Target, a peroxiredoxin from Pseudomonadota: MADKLAIMLLTVDPDHPHVCGTPFFQAAAAAAMDVEVEIYFASRSVRLLIKGVAEDIFPSDNRTKSVYGFMKDASELGVKFFACGGAMEPCDVTQEELVPECTGIAGAATFVTRVMDDDWKTITY

Starting minibinder: HSSFADFFEQLLEAAMKSPKASEKALQILFNMFMDFMYENGEIDEEDAAEMREEFEEALRRRN

The two are predicted to dock like this:
């Protein structure tokens, strides 16, 4: 049986670049082990999906690899990114502004559906 | 010692032990780990060469 992992990001956002690497590495590791992985960007975390934003922030002061670099690596391993629709208007974000690695917009009930589904494990950051 | 470096290394080790992980997926994950180590200033070029050699040997032992 394939394992399934859904990750909710609430506090991992562009104003706190030092914490933005961990969720994507963890997601990538799970995907490398053939786990189906979804990441839901809610609250201020949705700003990480805006074109240009994550590519200009770095987890460390050495600035050798952007947060977007980690996001792209996770996406290459099959990790799917969803913008939570309820977060887009408060953050002044439109669908056209989202990076191509974004799979789509998730409705309010989608993550709750994962939490209630015995086939899914969930983590919230 | 960075606690994130230890955590990421443990995740890579878990993936290396998984029979479901493809060689391609492990290479991508390893490159992410190396990029993280460079980003945090934890390794130099000589360290990176040693780690790549160890990774290649670990891949051969999986087969």
């Amino acid at each position: 049986m394939a394992d399934k992992l859904a990750i909710m990001l609430l506090t991992v956002d562009p104003d706190h670049p030092h914490v933005c690497g961990t969720p994507f590495f963890q997601a990538a590791a799970a995907a490398a082990m053939d786990v189906e992985v979804e990441i839901y960007f809610a609250s201020r975390s949705v700003r990480l999906l805006i074109k240009g934003v994550a590519e200009d922030i770095f987890p460390s002061d050495n600035r050798t690899k952007s947060v977007y670099g980690f996001m792209k690596d996770a996406s290459e391993l099959g990790v799917k990114f969803f913008a939570c629709g309820g977060a887009m208007e408060p953050c002044d974000v439109t669908q056209e502004e989202l990076v191509p690695e974004c799979t789509g917009i998730a409705g309010a009930a989608t993550f709750v559906t994962r939490v209630m589904d015995d086939d899914w494990k969930t983590i919230t950051y | 010692h960075s606690s994130f470096a230890d955590f990421f290394e443990q995740l890579l080790e878990a993936a290396m032990k998984s029979p479901k992980a493809s060689e391609k997926a492990l290479q991508i994950l390893f490159n992410m780990f190396m990029d993280f180590m460079y980003e945090n200033g934890e390794i130099d070029e000589e360290d990176a060469a040693e780690m790549r050699e160890e990774f290649e040997e670990a891949l051969r032992r999986r087969n």

All structures and binding outcomes here were computed, and none was measured.

## Variant 1

A21M+I28Y was predicted to bind much more weakly than the starting design. The binder's loop residue A21 had grazed target A32, and I28, on its second helix, had packed against target E76 and L77. Both side chains grew, but no reliable complex emerged to show whether crowding was responsible.

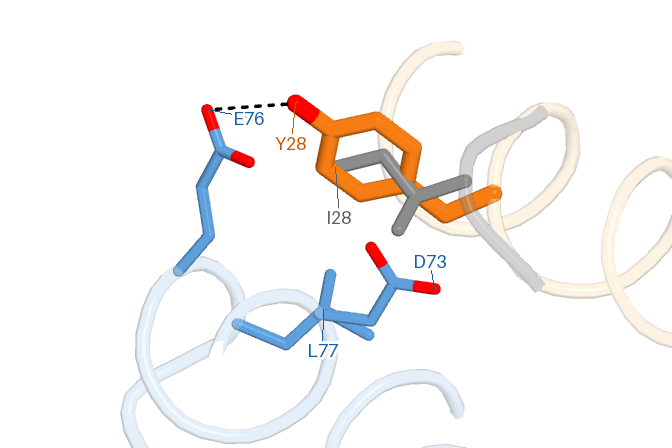
I28Y near target D73, E76 and L77, with the old side chain gray, the new one orange and target residues blue. Each close-up shows one of several predicted models, with close polar atoms joined by dashes; some don't hold up in repeat predictions, and the text doesn't count them.

## Variant 2

F8L+K20Y+E39R greatly reduced predicted binding. In the starting binder, F8 on the first helix lay against target T22 and F25, loop residue K20 met target D34, and E39 on the second helix hydrogen-bonded to target S60, T64 and K65. The variant could not be placed with confidence, leaving the cause open.

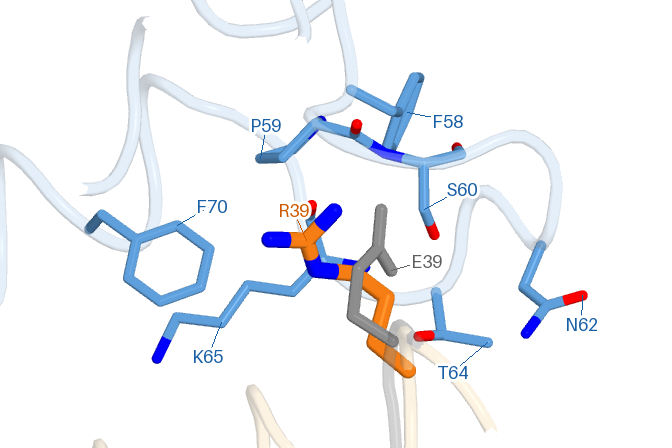
E39R, laid onto the earlier pose, near target S60, T64 and K65.

## Variant 3

With F7L+I28K+M32R, predicted binding fell sharply. Binder F7 had only brushed target T22 and Q26, whereas M32, on the second helix, had rested against target F25, A28 and D73. Arginine may have suited that largely nonpolar site poorly, though the pose was uncertain and no change was isolated.

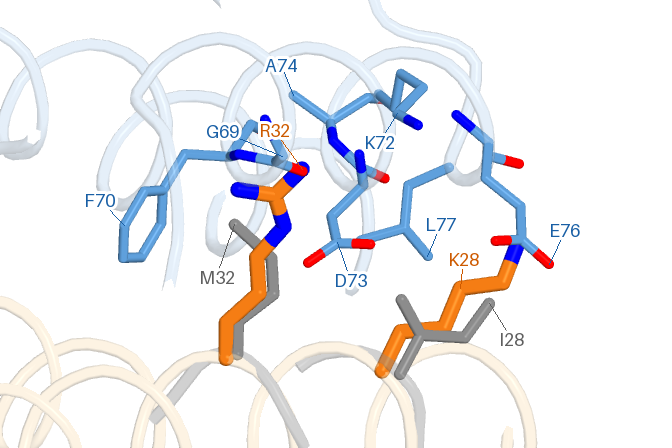
M32R and I28K, laid onto the earlier pose, near target F70, D73, E76 and L77.

## Variant 4

A25M was predicted to bind more weakly. On the binder's second helix, alanine had packed against target A32, and methionine reached target L77 as well. The added contact did not explain the loss, although a small side chain may let the helices sit together more comfortably.

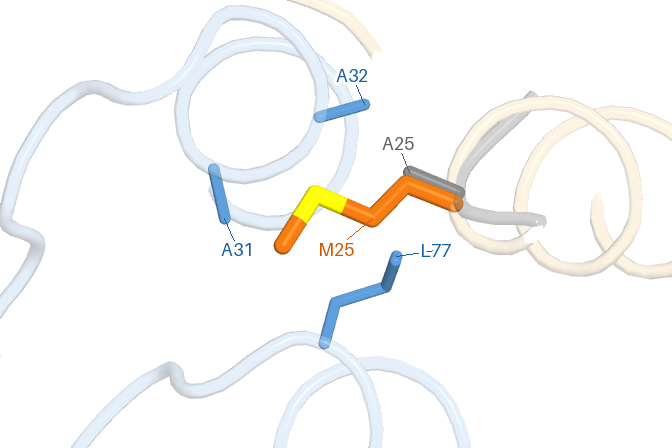
A25M near target A31, A32 and L77.

## Variant 5

L11Q+L29V+F36W reduced predicted binding. Binder L11 had covered target F25, Q26 and A29, but glutamine only grazed A29. On the second helix, the shorter V29 lost target A29, and W36 scarcely reached target F70. Thinner hydrophobic packing was a plausible cause, even though binder M32 gained contact with target F70.

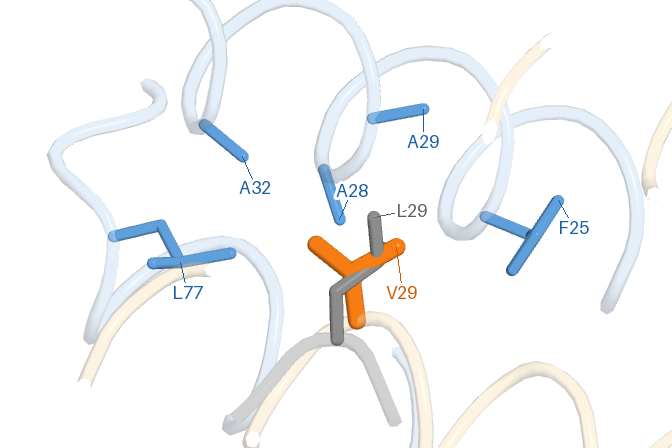
L29V near target F25, A28 and A29.

## Variant 6

N40L was predicted to bind much more tightly and became the working design. This second-helix position stayed peripheral, brushing target S60 before and target N62 afterward. Elsewhere, binder L29 gained target A32 and binder M32 gained target F24 and F70, while binder E39 stopped packing on target T64. Leucine favors helices more than asparagine does, so it may have helped indirectly by steadying this one.

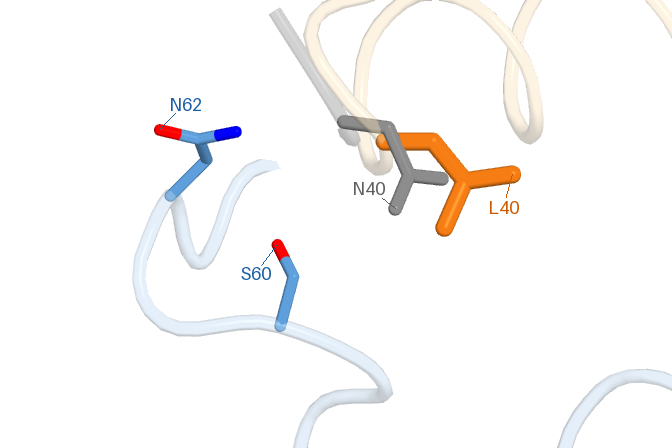
N40L near target S60 and N62.

## Variant 7

E39R alone greatly reduced predicted binding. The binder's glutamate had nestled into a target loop, hydrogen-bonding to the side chains of S60 and T64 and the backbone of S60, R63, T64 and K65. Arginine made only glancing contact there, and binder L29 and M32 lost target A32 and F24, respectively. A carboxylate can accept hydrogen bonds from backbone amides and hydroxyls, a role arginine's side chain probably could not fill.

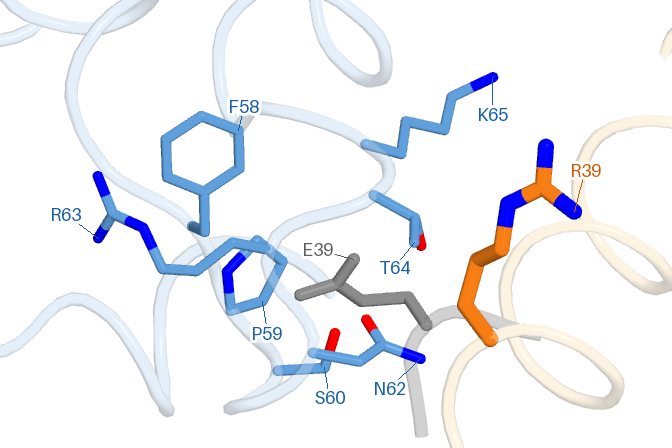
E39R beside the target loop from F58 to K65.

## Variant 8

K20R+I28K improved predicted binding, and both changes were carried forward. Binder K20 had simply packed against target D34, whereas arginine added salt bridges to target D3 and D34 and a hydrogen bond to the D34 backbone. Binder K28 kept target L77 but lost E76. Arginine's fit to the acidic patch was the likelier benefit, though it was not tested separately.

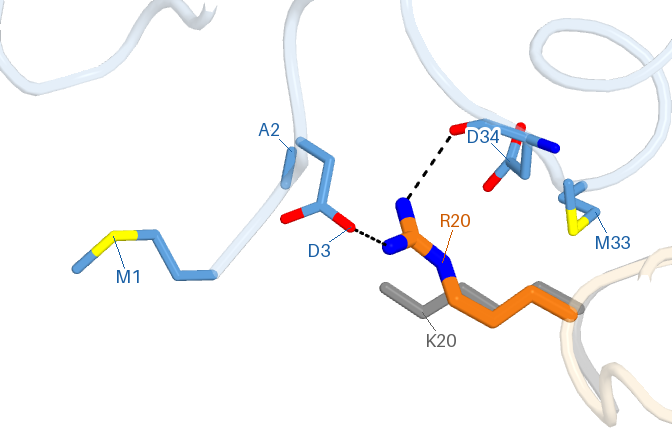
K20R near target D3, M33 and D34.

## Variant 9

Y38L left predicted binding about unchanged and was not kept. At this second-helix position in the binder, both tyrosine and leucine only skimmed target N62 and T64, suggesting that the ring contributed little.

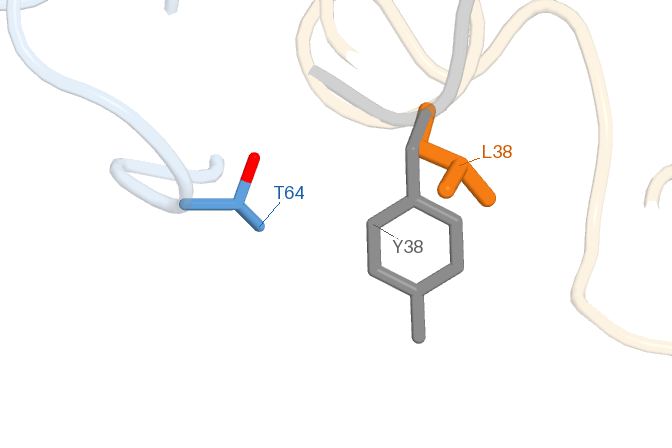
Y38L near target T64.

## Variant 10

F4E+F8I+F36L was predicted to bind more tightly and became the working design. Binder F4, on the first helix, had grazed target H18 and T22, and glutamate now hydrogen-bonded to T22. Binder I8 kept target F25 but let go of T22. Binder L36 preserved the phenylalanine's contacts with target G21, F25 and F70, and binder E39 gained F70. The new hydrogen bond or the trimmer side chains could have helped.

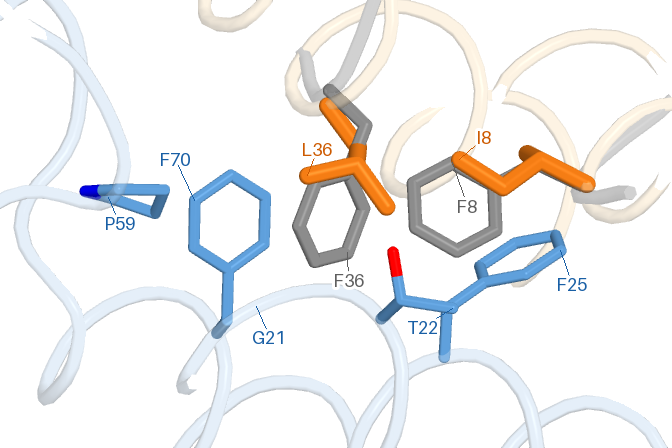
F36L and F8I near target G21, T22, F25 and F70.

## Variant 11

Predicted binding was reduced by I8E+F33Y. Binder E8 and Y33 both still packed on target F25, and E8 added a hydrogen bond to target T22. However, binder E4 lost its own bond to that threonine, and binder E39 lost target F70. The hydrogen bond had merely moved, and polar groups beside the target's aromatic ring may have been costly to bury.

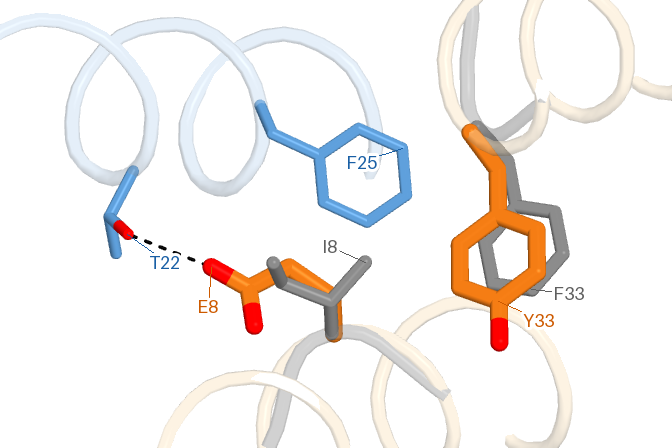
I8E and F33Y near target T22 and F25.

## Variant 12

I8Q+L29Y+F33M was predicted to bind far more weakly. Binder Q8 retained target F25, but M33, replacing a second-helix ring, hardly reached it. Binder Y29 lost leucine's contacts with target A32 and L77, and binder L36 shifted from target G21 toward P59. Together these suggested a poorer fit around the hydrophobic center.

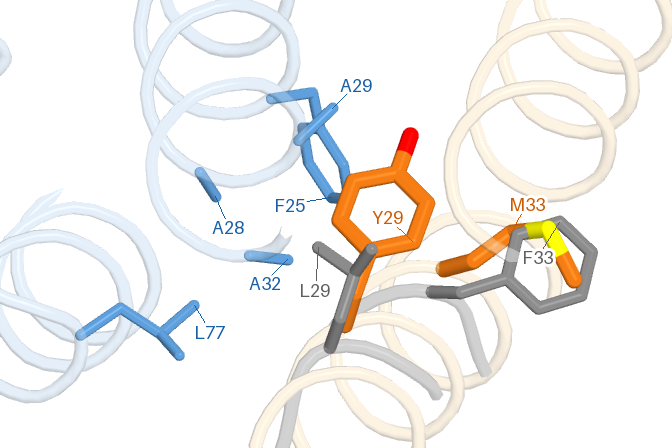
L29Y and F33M near target F25, A28, A29, A32 and L77.

## Variant 13

F7L+I8E+R20I brought a large drop in predicted binding. Binder F7 had by now settled against target T22 and Q26, whereas leucine only grazed T22. Binder E8 again hydrogen-bonded to target T22 beside F25. Binder I20 still touched target D34 but could not keep arginine's salt bridge to target D3. Lost packing and lost charge pairing may both have mattered.

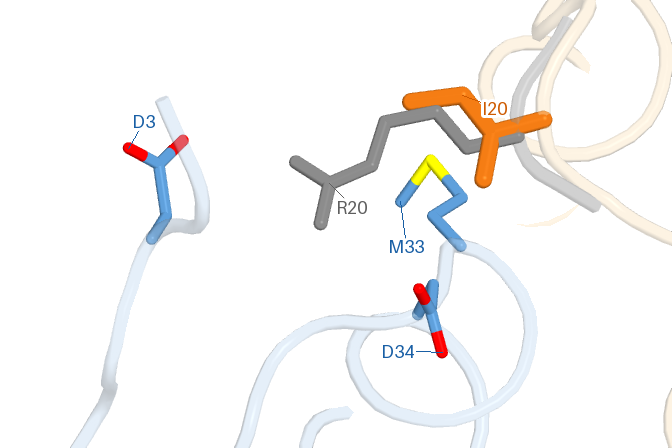
R20I near target D3, M33 and D34.

## Variant 14

L29Y on its own was predicted to bind more weakly. The binder's tyrosine kept target F25, A28 and A29 but lost A32 and L77. Binder L11 also lost target F25, and binder M32 lost target F24 and F70. Despite some new contacts elsewhere, the ring seemed to unsettle packing that leucine had supported.

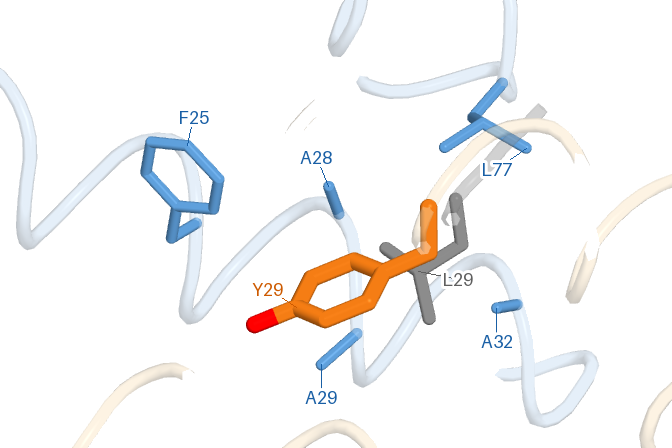
L29Y near target F25, A28, A29, A32 and L77.

## Variant 15

Y38L, tried on the newer working design, again left predicted binding essentially unchanged and was set aside. The binder's tyrosine had now packed on target T64, while leucine only brushed target N62 and T64, so that packing appeared dispensable.

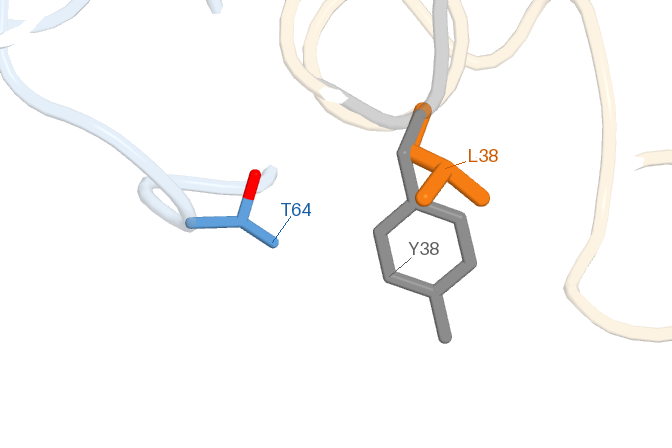
Y38L beside target T64.

## Variant 16

With A25L+L29W+Y38S, predicted binding was greatly reduced. Binder L25 reached beyond target A32 to L77, as methionine had. Binder W29 lost target L77 but hydrogen-bonded to the backbone of target F25, and binder S38 gave up packing on target T64. Extra bulk at binder positions 25 and 29 was a plausible cause, since enlarging either alone had also been unfavorable.

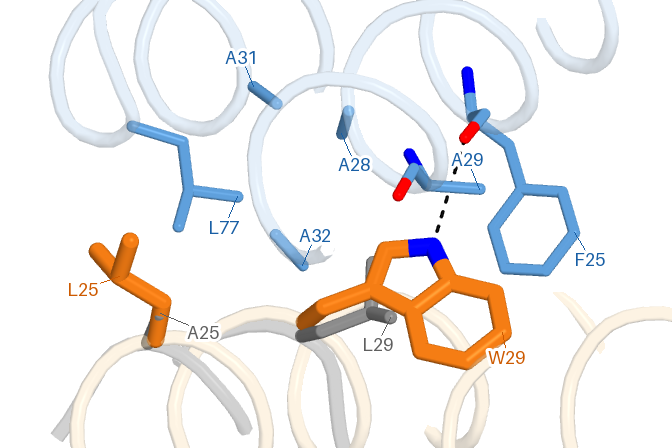
L29W and A25L near target F25, A28, A29, A32 and L77.

## Final design

Variant 10 was the best overall and was predicted to bind much more tightly than the start. It carried F4E+F8I+K20R+I28K+F36L+N40L.

Final sequence: HSSEADFIEQLLEAAMKSPRASEKALQKLFNMFMDLMYELGEIDEEDAAEMREEFEEALRRRN

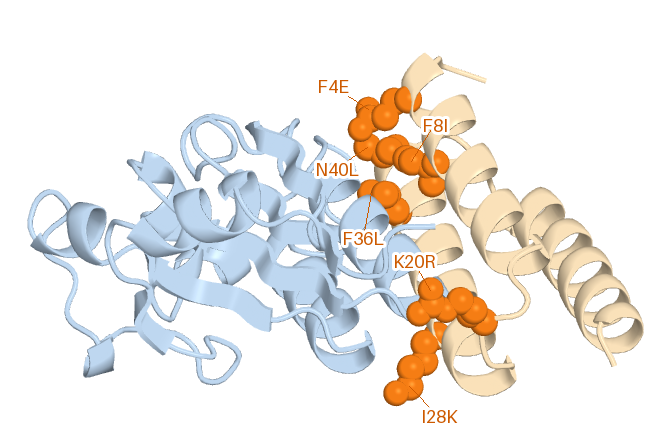
The final complex, with the target pale blue, the binder pale orange and side chains that differ from the start shown as orange spheres.

## What the target wants

The predictions favored nonpolar cover for target F25 and the surrounding helical surface, including A28, A29, A32, F70 and L77. Binder I8, L11, L29, M32, F33 and L36 supplied it. Fit appeared to matter more than size: leucine did best at binder position 29 and alanine at 25.

Around that center, the predictions favored glutamate at binder position 39 for the target's S60–K65 loop. With less certainty, because they arrived alongside other changes, they favored arginine at binder position 20 near target D3 and D34, and glutamate at 4 for target T22. Leucine at binder position 40 was strongly favored despite little direct contact, while 38 accepted tyrosine or leucine.

They argued against charge reversal at binder position 39 and extra bulk at 25 or 29. Polar replacements at binder positions 8, 11, 32 and 33 also looked worth avoiding, although these were seen only in combinations.